A binder for this site on the Ig-like C2-type domain of human immunoglobulin superfamily member 10 faced a mixed chemical problem. The target's strands exposed leucines and valines among arginines, lysines and aspartates, so covering the hydrophobic surface risked burying charges without partners. All structures and binding effects described here were computed, not measured.

Target sequence: PRIEAASQKRTEVNFGDKLLLNCSATGEPKPQIMWRLPSKAVVDQQHRVGSWIHVYPNGSLFIGSVTEKDSGVYLCVARNKMGDDLILMHVSLR

Starting minibinder, 84 residues: MSERRIRRIIRRVERRLGRRFIFVRPFETLDDFFEALDEANFVDDFSDGDLEAAVWRLDDGDTILIAFRDHSRLKFLPFREERR

This is the structural model for those sequences.
């Protein structure tokens, strides 16, 4: 699979903001998107951490209210039976 | 993936960390790489054209993890600090 669209490599947000990171991929079979958060937790559409973190069917990651623990390095992983693709994004609190 | 570009990035990592690496082997799977990342801290990322690399250092201080992305392939290379 191949990640074709993603948010900027570096994003700045304020404490309490909503955060949306985009990540979509192409591939056959259609790849599944998962995220590795700065906390080292891995989330996807079916495996969530916390009540306000959500992965949408299109692969986007949503955090309803950003705190200091949400700053850091995020990994978006696109996976299918043919392989993986991975991209890194930075989020900083302003 | 171009070996020259990979080697250029490795040299930049060596300069950034102030040490040389003498052992390189790939991880067999992404899951193994993620497991190693649980004990690692992000250092920096690097690029050379369309080749991108992300670098972490393990808590033991001796091992560096690198993920290379060249539009189509991932390669994960552990490194060790060279002792004099």
């Amino acid at each position: 699979p191949r990640i074709e669209a993603a948010s900027q490599k570096r994003t700045e947000v304020n404490f309490g903001d909503k955060l949306l990171l985009n990540c979509s991929a192409t591939g056959e079979p259609k790849p599944q998107i998962m995220w590795r958060l700065p906390s080292k937790a891995v989330v996807d559409q079916q495996h969530r951490v916390g009540s306000w973190i959500h992965v949408y069917p299109n692969g986007s990651l949503f955090i309803g209210s950003v705190t200091e623990k949400d700053s850091g390095v995020y990994l978006c992983v696109a996976r299918n039976k043919m392989g993986d693709d991975l991209i890194l994004m930075h989020v900083s609190l302003r | 993936m171009s070996e020259r570009r990979i080697r250029r990035i490795i040299r930049r990592v060596e300069r950034r960390l102030g040490r040389r690496f003498i052992f390189v082997r790939p991880f067999e799977t992404l899951d193994d790489f993620f497991e190693a990342l649980d004990e690692a801290n992000f250092v920096d990322d690097f690029s050379d054209g369309d080749l991108e690399a992300a670098v972490w250092r393990l808590d033991d201080g001796d091992t560096i993890l690198i993920a290379f992305r060249d539009h189509s392939r991932l390669k994960f290379l552990p490194f060790r600090e060279e002792r004099r």

In the starting model, the binder's second helix laid L30 and F34 against target V77, while its strands brought F42, W56 and L74 to the target's leucines. Binder D31, D38, D45 and R69 supplied salt bridges.

## Round 1: D38N and E39D

Together, D38N and E39D in the second helix were expected to enhance affinity greatly. Neutral N38 replaced the salt bridge to target R36 with a hydrogen bond and kept the backbone hydrogen bond to target K40, which residue 39 only grazed in either form. Elsewhere, binder F34, R69 and S72 gained contacts with target L75, I87 and D85, respectively, suggesting a better overall fit. Both changes were carried forward.

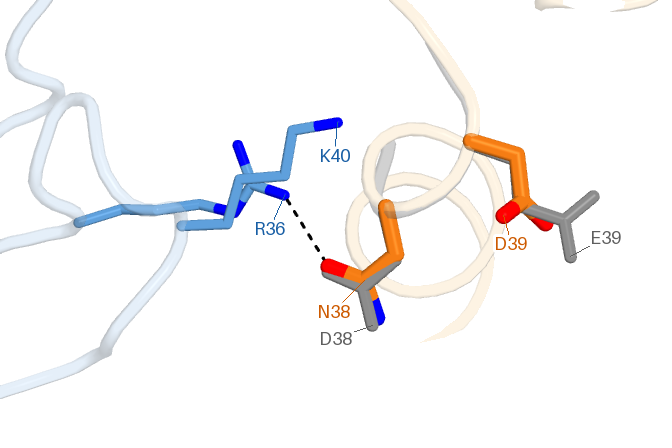
D38N and E39D beside target R36 and K40, with old side chains gray, new ones orange and target residues blue. Only one of the repeated predictions is pictured each time, with dashes for its possible hydrogen bonds; only those that persist from model to model count as bonds in the text.

## Round 2: L30W, L37D and R69S

Predicted binding was far weaker with L30W, L37D and R69S, and the running best stayed. Helical L30 had rested on target V77 and D84, and L37 on target R36, while R69 in the fourth strand had paired with target D85. No reliable complex emerged, so crowding by tryptophan and loss of the salt bridge were only possible explanations.

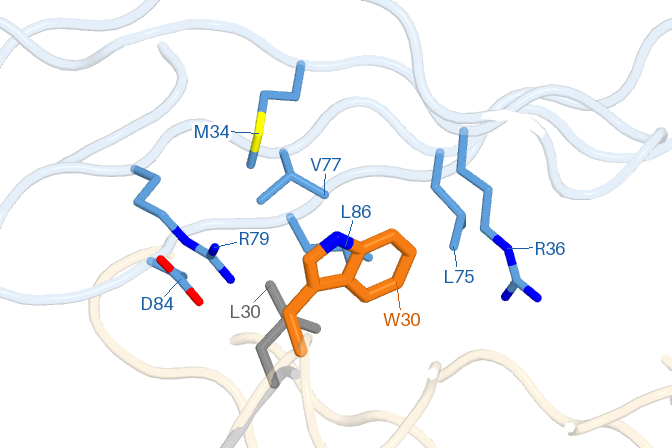
L30W among target residues including V77, R79 and D84.

## Round 3: F34P and R69Q

F34P with R69Q was expected to reduce affinity sharply and was dropped. The variant could not be placed with confidence. Binder F34 had covered target R36, L75, V77 and L86; proline offers little surface and tends to break helices. Glutamine, meanwhile, lacked the charge that had suited binder R69 to target D85.

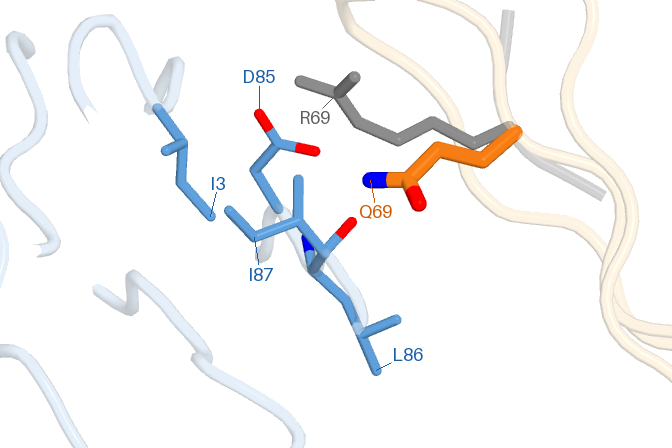
R69Q laid onto the earlier pose, near target I3, D85, L86 and I87.

## Round 4: L37Y, F42A and D45L

Combining L37Y, F42A and D45L made predicted binding much weaker, and none was kept. In the binder's second strand, F42 had contacted target V73, L88 and H90, and D45 had paired with target K9 and R10. The new pose was uncertain, but removing the ring and the charge plausibly hurt, as might extra bulk beside target R36.

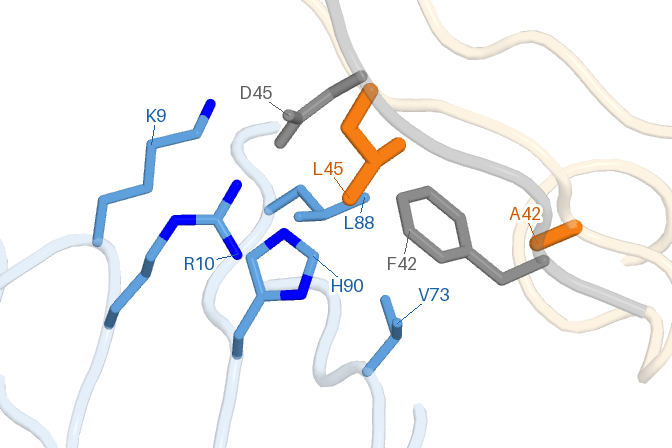
D45L and F42A laid onto the earlier pose, with target K9, R10, V73, L88 and H90.

## Round 5: N38D and R57P

N38D and R57P were expected to reduce affinity greatly, leaving the running best in place. No dependable pose was found. The first change restored the starting aspartate where asparagine had bonded to target R36 and K40. Binder R57 had made no lasting target contact, but proline there may have distorted the third strand next to binder W56, an interface residue.

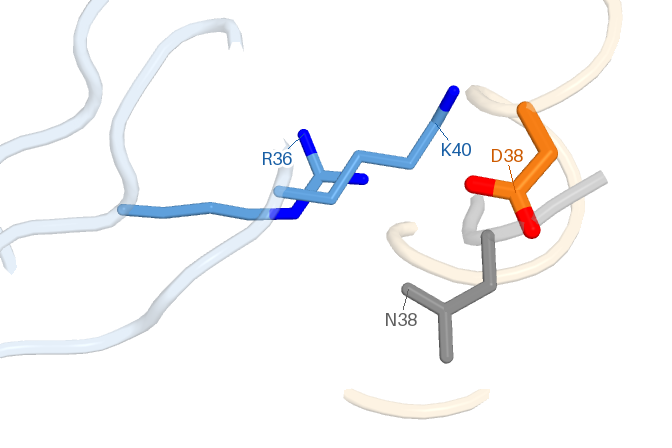
N38D with target R36 and K40.

## Round 6: F34D and F42E

With F34D and F42E, predicted binding was far weaker, and the pair was discarded. Both rings had covered hydrophobic surface, including target V77 and V73, respectively. Carboxylates are costly to strip of water in such surroundings, a likely explanation, although the model was too uncertain to show new contacts.

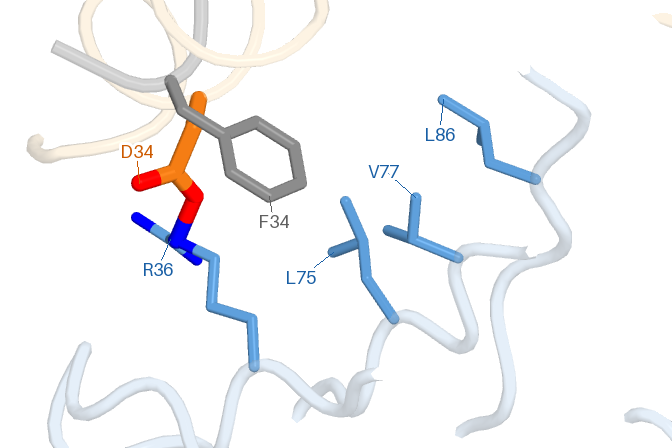
F34D with target R36, L75, V77 and L86.

## Round 7: W56M and L74R

The strand changes W56M and L74R were expected to reduce affinity markedly and were not retained. Binder W56 had lain against target L75 and L88, and L74 along target D84, D85 and L86. Methionine offered less surface, and arginine might have fitted poorly despite the nearby acids, but no trustworthy pose was available to check either idea.

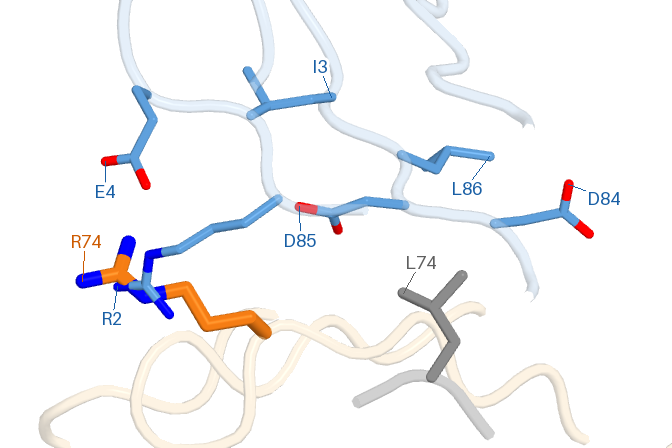
L74R laid onto the earlier pose, near target residues including D84, D85 and L86.

## Round 8: I66V and A67L

Predicted binding became stronger with I66V and A67L in the fourth strand. Residue 66 had no persistent target contact before or after, whereas L67 reached target L86, which alanine had not. Binder L30 also gained contact with that leucine, though binder F42 lost target L88. Fuller burial of target L86 may have helped, but the changes were not tested separately. Both entered the running best.

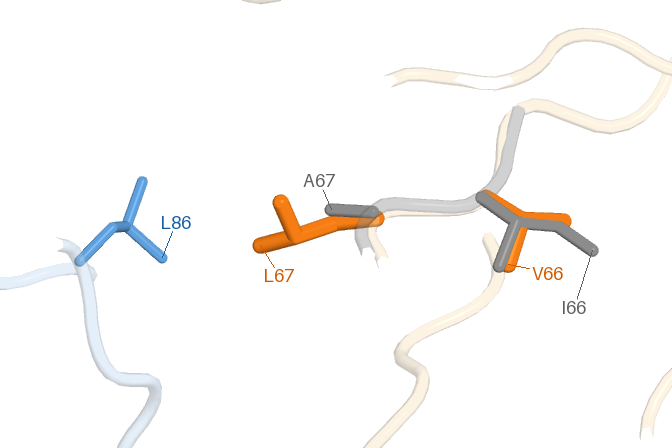
A67L and I66V with target L86.

## Round 9: P26E and I64V

P26E and I64V, in the first and fourth strands, gave much weaker predicted binding and were set aside. Neither position engaged the target steadily in either version. Yet binder L30 and F34 lost target L86, and F34 also lost target L75, while binder F68 picked up L86. Any effect was presumably indirect, perhaps through the binder's fold.

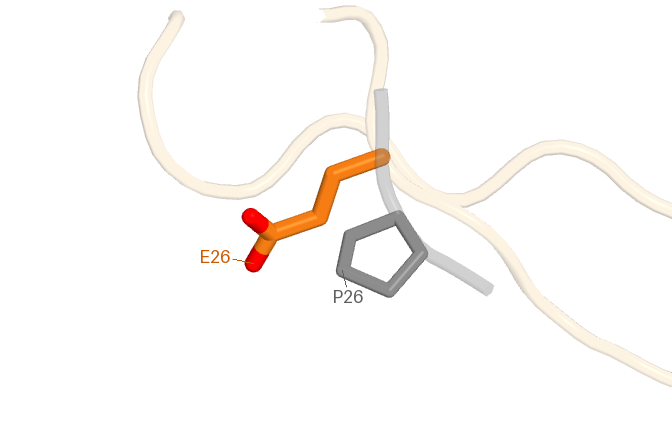
P26E, with no target residue near enough to draw.

## Round 10: N38M and L74I

N38M and L74I were expected to reduce affinity substantially, so neither advanced. M38 kept the backbone bond to target K40 and leaned on that residue, but lost the hydrogen bond to target R36. I74 gave up leucine's contacts with target D84, D85 and L86, and binder L30, F34 and L67 also lost L86. Side-chain shape may thus have mattered even between isomers.

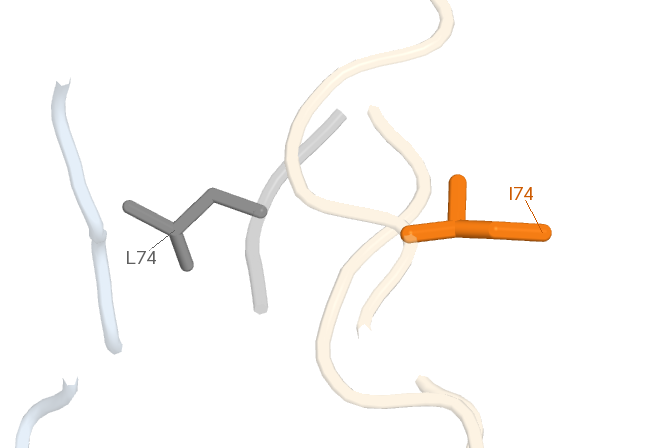
L74I with the old binder laid onto the new pose and no target residue close enough to draw.

## Round 11: F34M, S72V and L74R

Predicted binding was far weaker after F34M, S72V and L74R, and the running best held. M34 retained only target R36, abandoning the hydrophobic patch. In a binder loop, V72 lacked the hydroxyl that had suited serine to hydrogen bonding with target D85. Binder R74 merely brushed that aspartate, forming no compensating salt bridge.

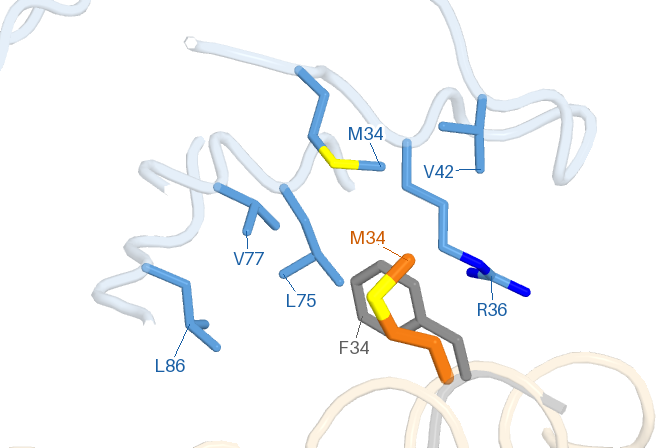
F34M among target residues including R36, L75, V77 and L86.

## Round 12: E52D, R69K and L74K

The combination of E52D, R69K and L74K was expected to reduce affinity greatly and was left behind. D52, in the third strand, gained a salt bridge to target K9. K69 preserved arginine's polar bonds but lost target I87, and K74 made no stable contact. Binder L30, F34 and W56 also shed hydrophobic contacts, so lost packing apparently outweighed the added charge pair.

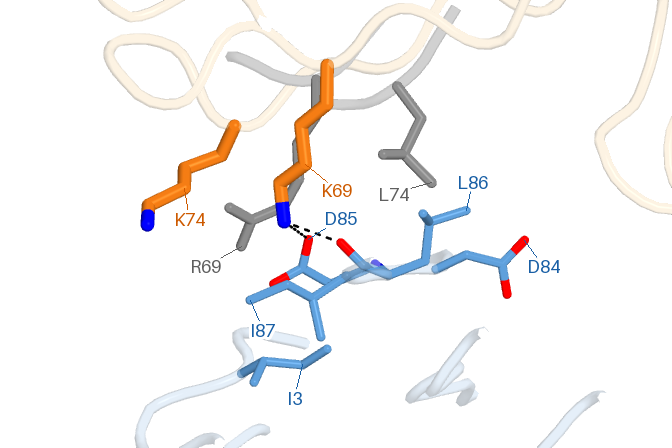
R69K and L74K with target I3, D84, D85, L86 and I87.

## Round 13: N38K, A40D and S72Y

N38K, A40D and S72Y left predicted binding much weaker and were not adopted. K38 lost the hydrogen bond to target R36 and brought a like charge near it. Binder D40, like alanine, scarcely met target K40. Bulky Y72 only skimmed target R2, forfeiting serine's bond to target D85. The missing hydrogen bonds may have contributed.

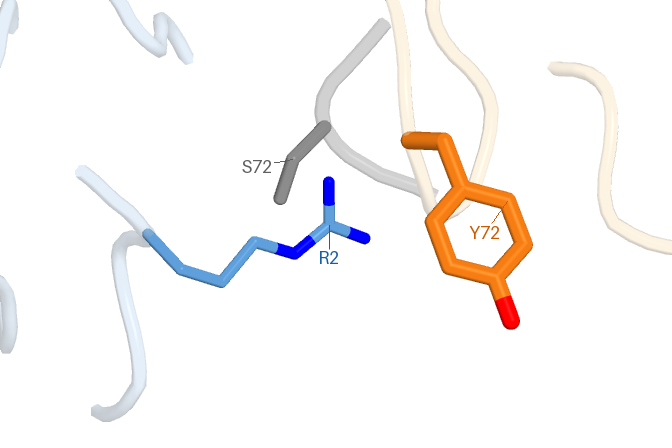
S72Y near target R2, with the old binder laid onto the new pose.

## Round 14: L30Q, D31W and E52S

Introducing L30Q, D31W and E52S was expected to reduce affinity steeply, and the running best remained. The bound arrangement was unresolved. Glutamine put a polar group where binder L30 had met target V77 and L86, and tryptophan could not reproduce the salt bridge from binder D31 to target R79. Either could have hurt; binder E52 had no regular contact to lose.

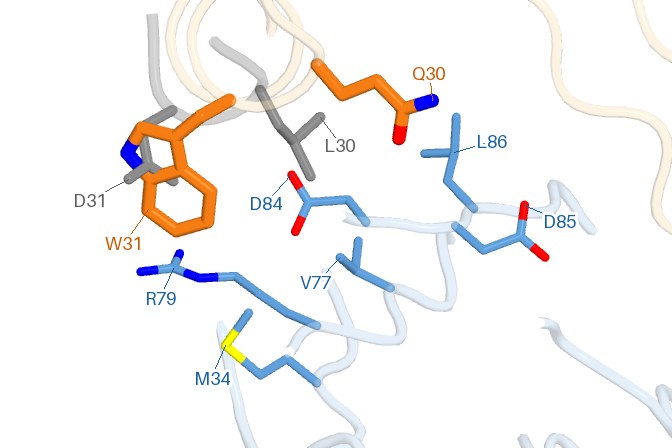
L30Q and D31W near target residues including V77, R79 and L86.

## Round 15: L30V and A40I

L30V and A40I yielded far weaker predicted binding and were rejected. Valine may have been too short to span target V77, D84 and L86 as leucine had, while isoleucine added bulk where binder A40 had lightly touched target K40. Without a credible pose, both readings remained tentative.

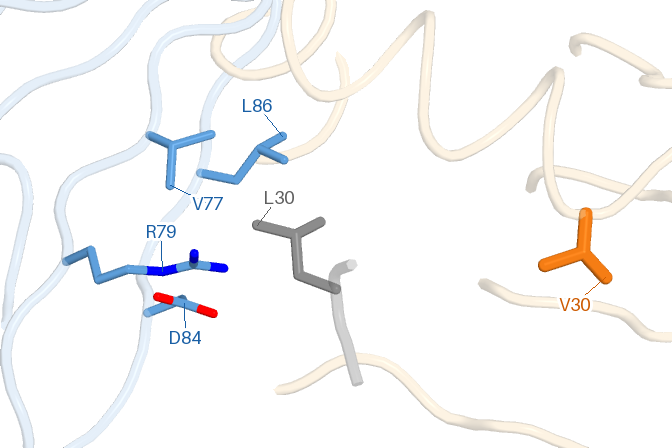
L30V laid onto the earlier pose, with target V77, R79, D84 and L86.

## Round 16: E52Q and R69S

E52Q paired with R69S was expected to reduce affinity severely and went no further. S69 lost arginine's salt bridge to target D85, its hydrogen bond to the backbone of target L86 and its packing against target I87. Binder S72 also let go of D85. A glancing contact between binder Q52 and target I87 seemingly offered little in return.

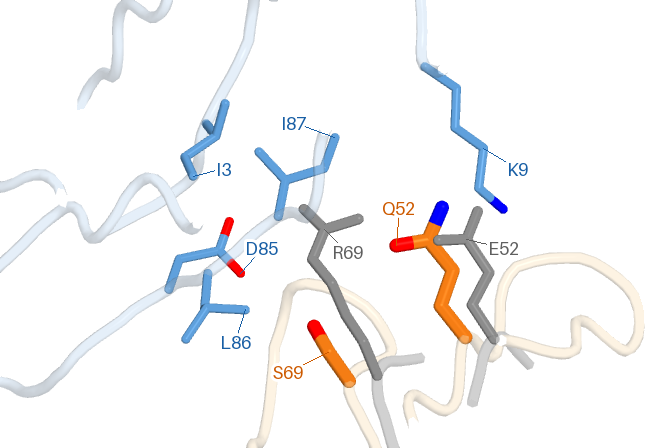
R69S and E52Q with target I3, K9, D85, L86 and I87.

## Round 17: F21Y, S47R and P78E

Predicted binding was stronger with F21Y, S47R and P78E, and all were carried forward. They sat in the first, second and fifth strands, without sustained target contact before or after. The contacts did not explain the gain.

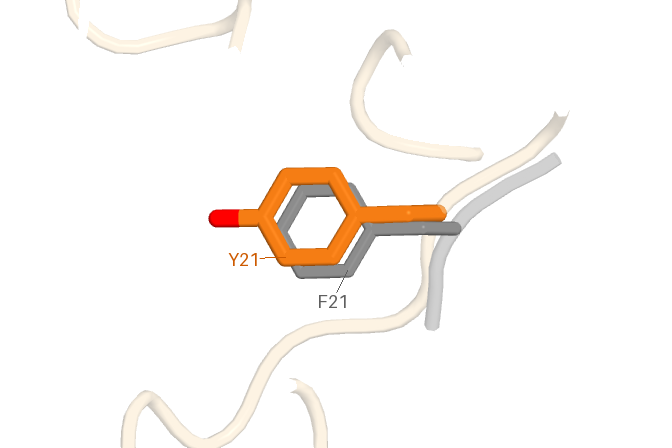
F21Y, with no target residue within drawing distance.

## What the predictions favored

The overall best design combined D38N, E39D, I66V, A67L, F21Y, S47R and P78E. Its interface was modelled confidently, and its predicted binding was far stronger than that of the starting design.

Final sequence: MSERRIRRIIRRVERRLGRRYIFVRPFETLDDFFEALNDANFVDDFRDGDLEAAVWRLDDGDTILVLFRDHSRLKFLEFREERR

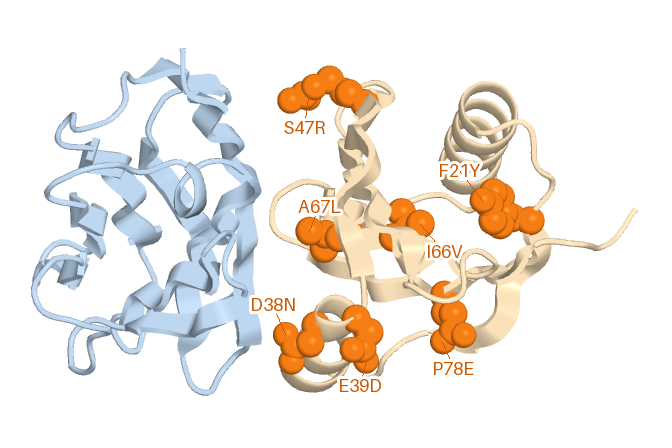
The final complex, with the target pale blue, the binder pale orange and side chains that differ from the start as orange spheres.

The predictions favored a closely fitted hydrophobic center: binder leucines at 30, 67 and 74 around target L86, with aromatic F34, F42 and W56 covering target V73, L75, V77 and L88. Around it, they favored matched polar partners: acidic D31 for target R79, acidic D45 for target K9 and R10, the amide of N38 for target R36, and long, basic R69 with small, polar S72 for target D85.

Because changes came in groups, these preferences were inferences. The patterns to avoid were charged or smaller side chains in the hydrophobic center, new prolines in helices or strands, and the loss of polar partners at the rim. Even conservative swaps, and changes away from the interface, appeared in designs with much weaker predicted binding.